Scientist: The target is a DUF982 domain-containing protein from Phyllobacteriaceae: MTATNVQFPEPVVLRTGDRVLEIRDAMQAAQTLAEAWPATRGKWYHAANRACRSAVRGETSPQLARNMFVQAVDESRLGA

The starting antibody Fv is: VH: EVQLVESGGGLVQPGGSLRLSCAASGFTLSRYDIHWVRQAPGKGLEWVGWILLIMGDTDYADSVKGRFTISADTSKNTAYLQMNSLRAEDTAVYYCARQGFGLPYWGQGTLVTVSS VL: DIQMTQSPSSLSASVGDRVTITCRASQDIDDYLAWYQQKPGKAPKLLIYSADTLQSGVPSRFSGSGSGTDFTLTISSLQPEDFATYYCQQDYTIRLTFGQGTKVEIK

This is the structural model for those sequences.
Amino acid sequence: MTATNVQFPEPVVLRTGDRVLEIRDAMQAAQTLAEAWPATRGKWYHAANRACRSAVRGETSPQLARNMFVQAVDESRLGA
Amino acid sequence: EVQLVESGGGLVQPGGSLRLSCAASGFTLSRYDIHWVRQAPGKGLEWVGWILLIMGDTDYADSVKGRFTISADTSKNTAYLQMNSLRAEDTAVYYCARQGFGLPYWGQGTLVTVSS
Amino acid sequence: DIQMTQSPSSLSASVGDRVTITCRASQDIDDYLAWYQQKPGKAPKLLIYSADTLQSGVPSRFSGSGSGTDFTLTISSLQPEDFATYYCQQDYTIRLTFGQGTKVEIK
Repeated sequence: MTATNVQFPEPVVLRTGDRVLEIRDAMQAAQTLAEAWPATRGKWYHAANRACRSAVRGETSPQLARNMFVQAVDESRLGA
Repeated sequence: EVQLVESGGGLVQPGGSLRLSCAASGFTLSRYDIHWVRQAPGKGLEWVGWILLIMGDTDYADSVKGRFTISADTSKNTAYLQMNSLRAEDTAVYYCARQGFGLPYWGQGTLVTVSS
Repeated sequence: DIQMTQSPSSLSASVGDRVTITCRASQDIDDYLAWYQQKPGKAPKLLIYSADTLQSGVPSRFSGSGSGTDFTLTISSLQPEDFATYYCQQDYTIRLTFGQGTKVEIK
């Protein structure tokens, strides 16, 4: 199974503890949501998961995926 | 290569305490969701708790809340499960697992037996 | 917490049989459903994640389907190494929950 590496138009910057991470594509975003996300996982967390996974499959645009991911970042207060 | 190794299991009396370790290699433990999952002999899998150390977040199953504490030591790349006020129903093999999509990485497990 | 109910609890099958195991969630969990295989004395092994996506290295005779509350694991042609216990698990919430398991035994 081949994942499509769908680049975001601009990176999304996260602050995790004392580190800053740049999330540059929908696959990286989907992996971050799955592997390491704070306790606050509401509607935007789930919307971002769906959008990023769909973008990886080529079913939606990377811009839409980025917009949903930014909402999840805001919901969980991970913005830099 | 991602590896997790549990240790510290053994025989303990009811009301006793025990600390389990989950030593990680091939990744920085503090940056990933780490779960503890247990399995009583002949029974199914039961989630125990979770830590994301870089965020300082934990959560626990109701059956262990108040008795078990999950922590981690970044310098040793190791997570811990502190088990207090142990009961016979806590007898199980205890696994640590790193989350991905699902739980793709598990340790081999360590047996805890709580018996008079 | 989200309860996961597997059916059946056990089944007997012959090599070459098609095996179907079902899992029901007590609420909508989208596609946040994983399937595991476990053999005695071993840790669980991830087979399927996101309801229908095959984990790397898992044979293609394993497949998953479903979304929402009803999910299915299918083994298209059972092999001798597939006699094991299978668990479903939701990761919709942090508080992960597992089905009670389905033991697949040789007939």

How does it sit?

Colleague: All structures and binding effects here are computed, not measured. Numbering runs sequentially along each chain. Heavy Y32, D33 and R98 gather around target E35, with D33 also pairing with target R41. CDR-H2 covers target T16 and the A36 to A39 loop, while heavy F101 rests against target A30, Q31, A34 and R53. Light D30, D31 and Y32 face the helix bearing target H46, N49, R50 and R53.

Scientist: If we introduce heavy Q99V with light D30H, should we expect improvement?

Colleague: No, expect a steep decline. The mutant has no reliable predicted pose. In the parent, light D30 forms a salt bridge with target R50, which histidine is unlikely to preserve, and heavy Q99 only grazes target A34 and E35. Either change could be responsible.

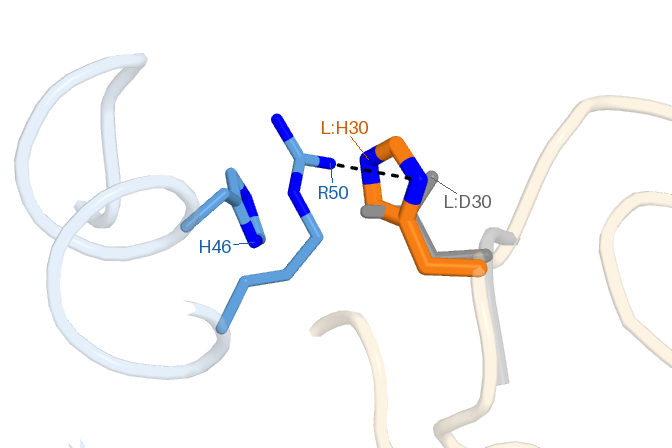
Light D30H near target H46 and R50, with the old side chain gray, the new one orange and target residues blue. The close-ups each come from a single predicted structure, whose polar contacts are dashed; the text follows the consensus of the predictions, so the two can differ.

Scientist: Give me a call on heavy D33E/G100S: keep, cut or indifferent?

Colleague: Keep; predicted binding improves, and this becomes the parent. Heavy E33 retains the backbone hydrogen bond to target E35 and the salt bridge to target R41. Heavy S100 hydrogen-bonds to E35, which glycine only brushed. That bond or glutamate's longer reach may help, but they arrive together.

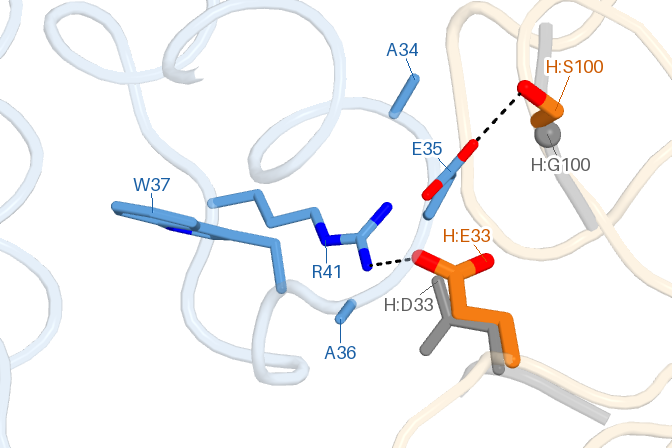
Heavy D33E/G100S beside target A34 to W37 and R41.

Scientist: In short, what is the expected effect of light Y32E?

Colleague: Essentially none, so the parent stays. Tyrosine lies against target N49 and hydrogen-bonds to it, whereas glutamate pairs with target R53 in a different pose. One interaction may compensate for the other.

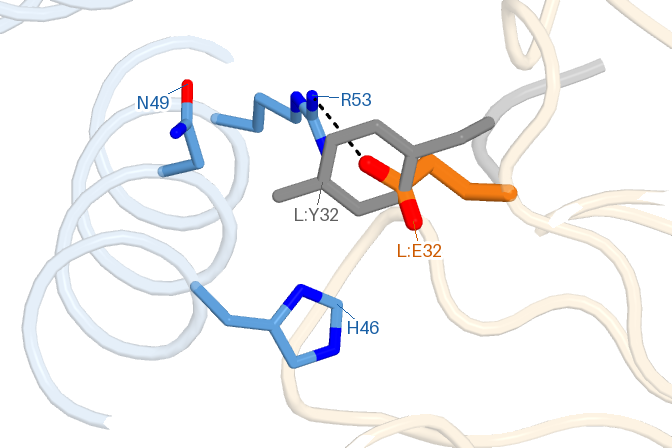
Light Y32E with target H46, N49 and R53.

Scientist: Does heavy I54E with light I94M push affinity up or down?

Colleague: Down, as modelled. Heavy E54 gains a salt bridge to target R19 and still touches target T16, but loses isoleucine's contact with target G17. Light M94 keeps the contacts with target A39 and R41. Perhaps charge suits the T16 patch poorly, though neither change is isolated.

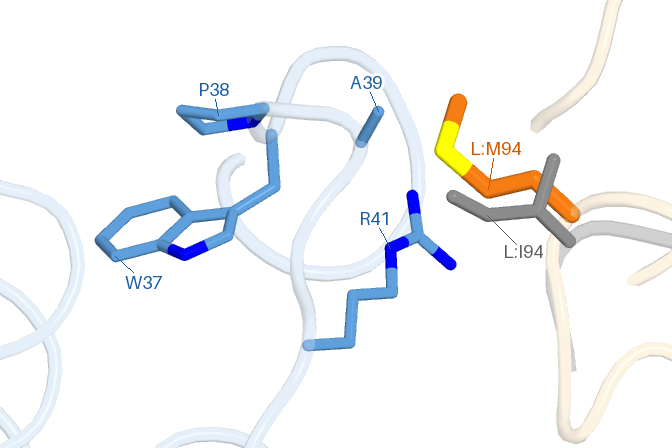
Light I94M beside target W37 to A39 and R41.

Scientist: Should we expect heavy Y32R/Q99N to improve things?

Colleague: No, expect a large decline. Heavy R32 forms a salt bridge with target E35, and heavy N99 bonds to the backbone of target A34, but heavy R98 loses its own bridge to E35. The new arginine may simply displace a better-placed partner.

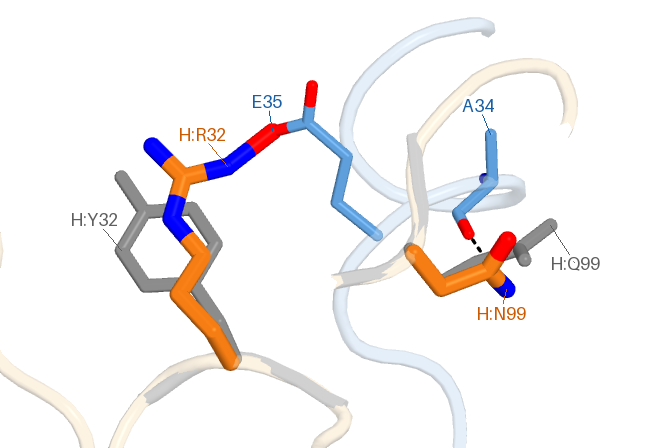
Heavy Y32R/Q99N with target A34 and E35.

Scientist: Keep or cut heavy M55V/F101I?

Colleague: Cut; predicted binding worsens sharply, and the pose changes. Heavy 55 leaves target T16, P38 and L78 for N67 and M68. Heavy 101 leaves target A30, Q31, A34 and R53 for H46. These shorter, branched side chains probably cannot fill the original patches, though one failing could be enough.

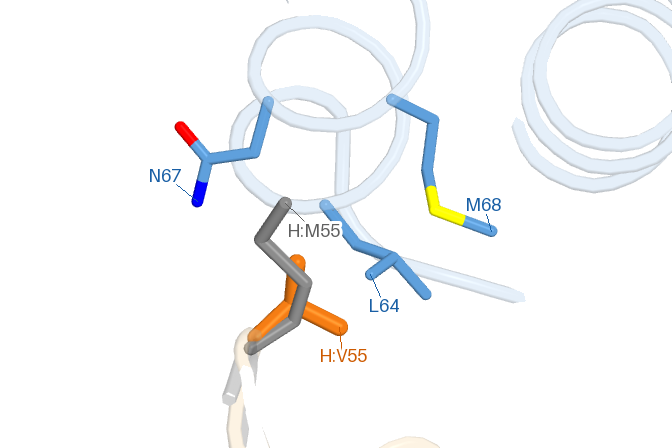
Heavy M55V near target L64, N67 and M68, with the old binder laid onto the new pose.

Scientist: What should light I94A do to binding?

Colleague: It is expected to have no real effect, and the parent stands. Isoleucine leans on target A39 and R41, while alanine just skims R41. Elsewhere, light Y32 picks up target H46 and heavy D57 packs less against A39. Bulk at light 94 looks dispensable here.

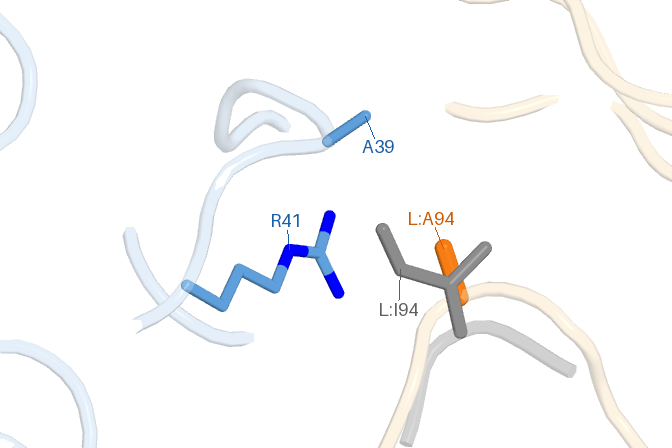
Light I94A with target A39 and R41.

Scientist: Up or down for heavy M55Y/D57I?

Colleague: Down, by prediction. Heavy Y55 reaches the same target T16, P38 and L78 as methionine. Heavy I57 touches P38 but gives up aspartate's hydrogen bond to the target A39 backbone, which a hydrocarbon side chain cannot make. That is a plausible cause, although tyrosine's bulk may contribute.

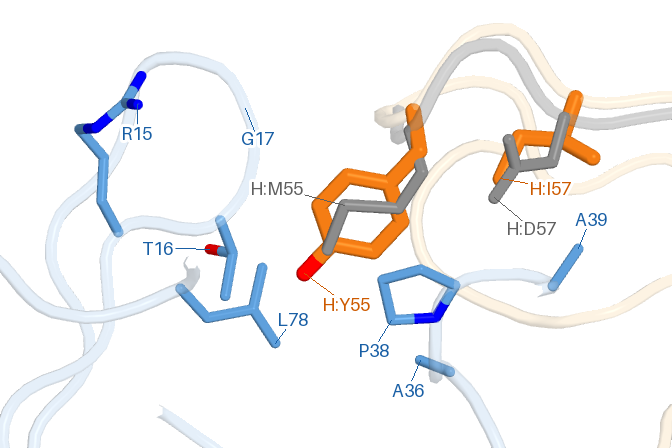
Heavy M55Y/D57I among target T16, P38, A39, L78 and their neighbors.

Scientist: Would heavy R98M with light Y32F improve the binder?

Colleague: No, expect a severe decline, with no trustworthy pose. Methionine cannot replace heavy R98's salt bridge to target E35, and phenylalanine lacks the hydroxyl for bonding to target N49. Since light 32 tolerates glutamate, I suspect the lost arginine more.

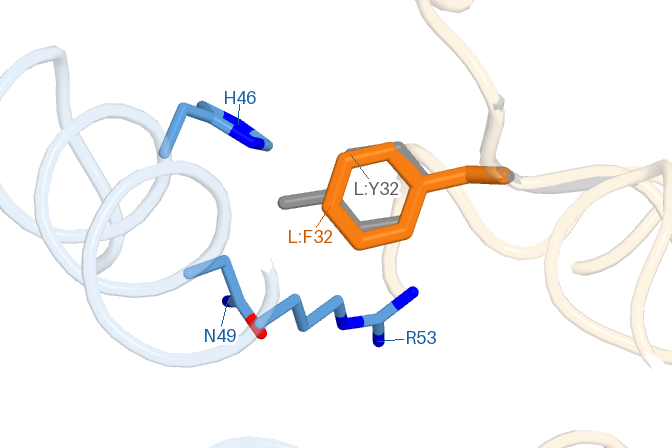
Light Y32F near target H46, N49 and R53, with the mutant laid onto the parent's pose.

Scientist: Your call on heavy R31E/M55L?

Colleague: Cut; predicted binding is far worse, and no pose is convincing. Heavy R31 hydrogen-bonds to target T16 and lies against target R19 despite their like charges. Reversing the charge looks attractive, but may sacrifice that fit. Leucine may also suit the target T16, P38 and L78 patch less well than flexible methionine.

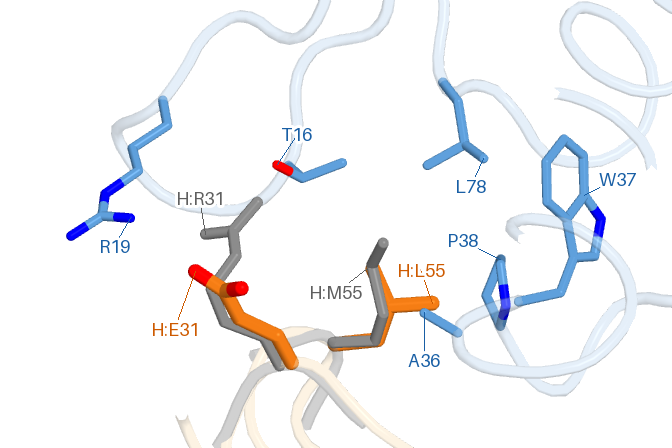
Heavy R31E/M55L near target T16, R19, P38 and L78, with the mutant laid onto the parent's pose.

Scientist: What effect should light D91K have?

Colleague: It is expected to enhance binding, and we carry it forward. Aspartate has no consistent target contact, while lysine reaches the backbone of target A34, whose carbonyl suits a hydrogen-bond donor. Heavy E33 also gains a bond to the target W37 backbone, light Y32 meets target H46, and light D52 pairs with target R57, although heavy F101 loses target R53. The benefit belongs to this change, but may be spread across the interface.

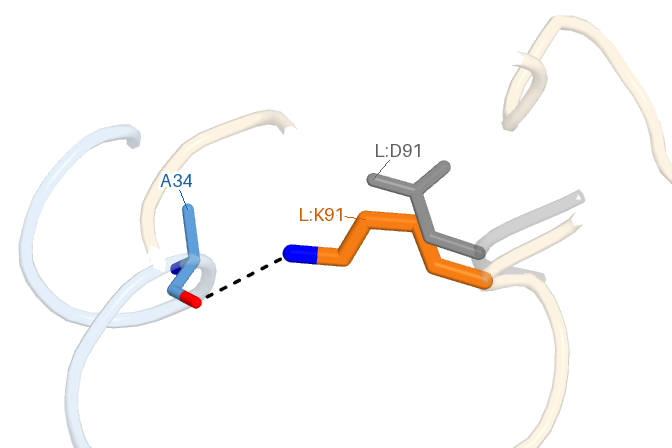
Light D91K with target A34.

Scientist: Which way does light Y92V/I94Y move affinity?

Colleague: Down, in the prediction. Valine hardly reaches target H46, where light Y92 rests, and light Y94 keeps target A39 but loses R41. Light K91 gives up its A34 bond and sits near the like-charged R41, and the light D52 bridge to target R57 goes. New hydrogen bonds from heavy Q99 and light T93 apparently don't compensate.

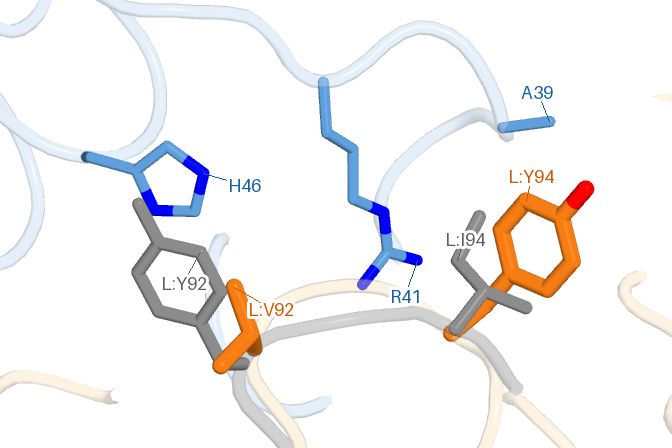
Light Y92V/I94Y with target A39, R41 and H46.

Scientist: Should heavy R31N with light I94A be an improvement?

Colleague: No, expect a decline. Heavy N31 hydrogen-bonds to target R19 in place of arginine's packing, light A94 again has little contact, and the bridge to target R57 disappears. I94A alone is neutral in an earlier parent, which points tentatively to R31N.

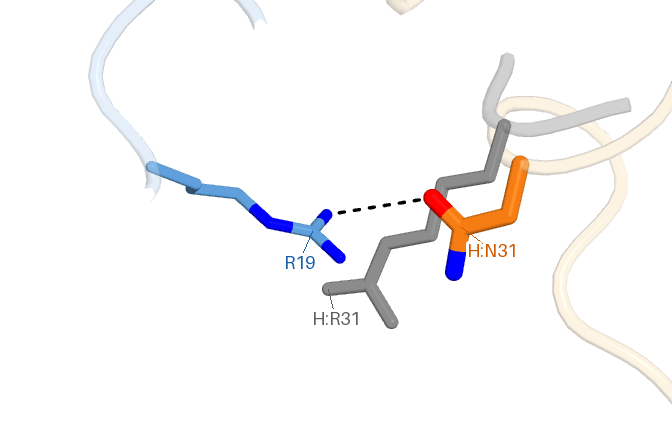
Heavy R31N with target R19.

Scientist: Keep or cut heavy Q99K/S100G?

Colleague: Keep; predicted binding improves, giving a new parent. Heavy K99 bonds to the target A34 backbone, despite the nearby positive target R41, while light K91 lets go of it. Glycine surrenders serine's bond to target E35, so that bond is not essential, and heavy E33 gains contact with target A36. Heavy N99 also bonds to A34 in a much poorer mutant, so the bond alone doesn't explain this result.

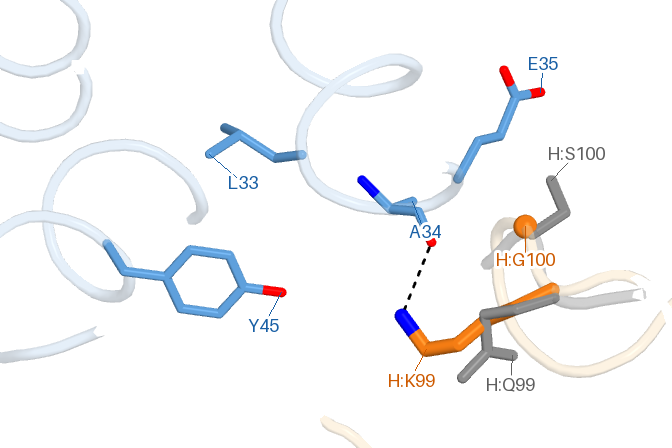
Heavy Q99K/S100G with target L33, A34, E35 and Y45.

Scientist: What do you expect from heavy Y32T/G100Y?

Colleague: It is expected to diminish binding greatly, leaving no dependable pose. Threonine removes the ring that lies against target E35, and tyrosine adds bulk where glycine sits close to target A34 and E35. Lost packing, crowding or both could be responsible.

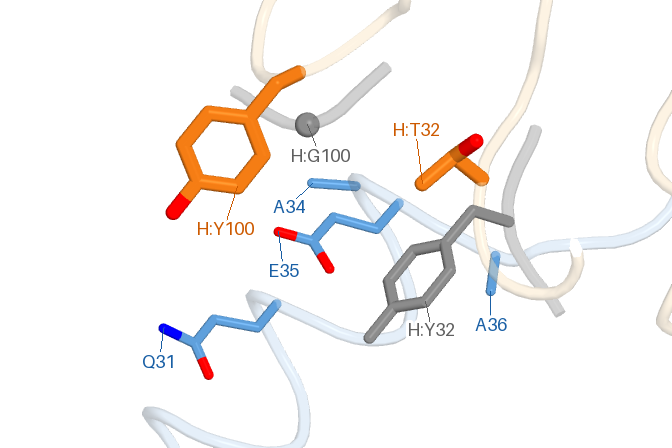
Heavy Y32T/G100Y near target Q31 and A34 to A36.

Scientist: Which design is best overall?

Colleague: The one carrying heavy D33E/Q99K and light D91K, with heavy 100 back to glycine. It is predicted to bind far better than the start, with a confidently modelled interface.

Its sequence is: VH: EVQLVESGGGLVQPGGSLRLSCAASGFTLSRYEIHWVRQAPGKGLEWVGWILLIMGDTDYADSVKGRFTISADTSKNTAYLQMNSLRAEDTAVYYCARKGFGLPYWGQGTLVTVSS VL: DIQMTQSPSSLSASVGDRVTITCRASQDIDDYLAWYQQKPGKAPKLLIYSADTLQSGVPSRFSGSGSGTDFTLTISSLQPEDFATYYCQQKYTIRLTFGQGTKVEIK

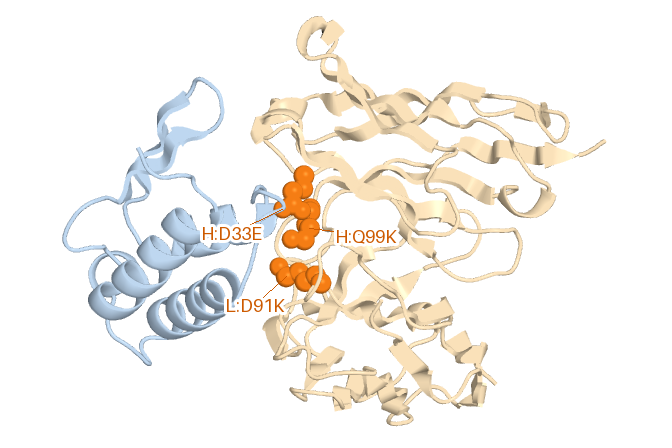
The final complex, with the target pale blue, the binder pale orange and side chains that differ from the start as orange spheres.

Scientist: So what does this target want from a binder?

Colleague: The predictions favor a close fit around target A34 to R41: heavy R98 and Y32 against E35, glutamate at heavy 33 for R41, and heavy D57 bonding to the A39 backbone. They favor lysines at heavy 99 and light 91, near A34, and a small residue at heavy 100.

The best design also keeps hydrophobic heavy I54, M55 and F101 on their patches, heavy R31 against target R19, light Y92 on target H46, and acidic light D30, D31 and D52 opposite target R50, R53 and R57. Light 32 and 94 each tolerate a substitution, to glutamate and alanine respectively.

Mostly on evidence from paired changes, the predictions argue against shrinking heavy 55 and 101 or light 92, disturbing heavy R98's bridge, and trading existing packing for a tempting new charge pair.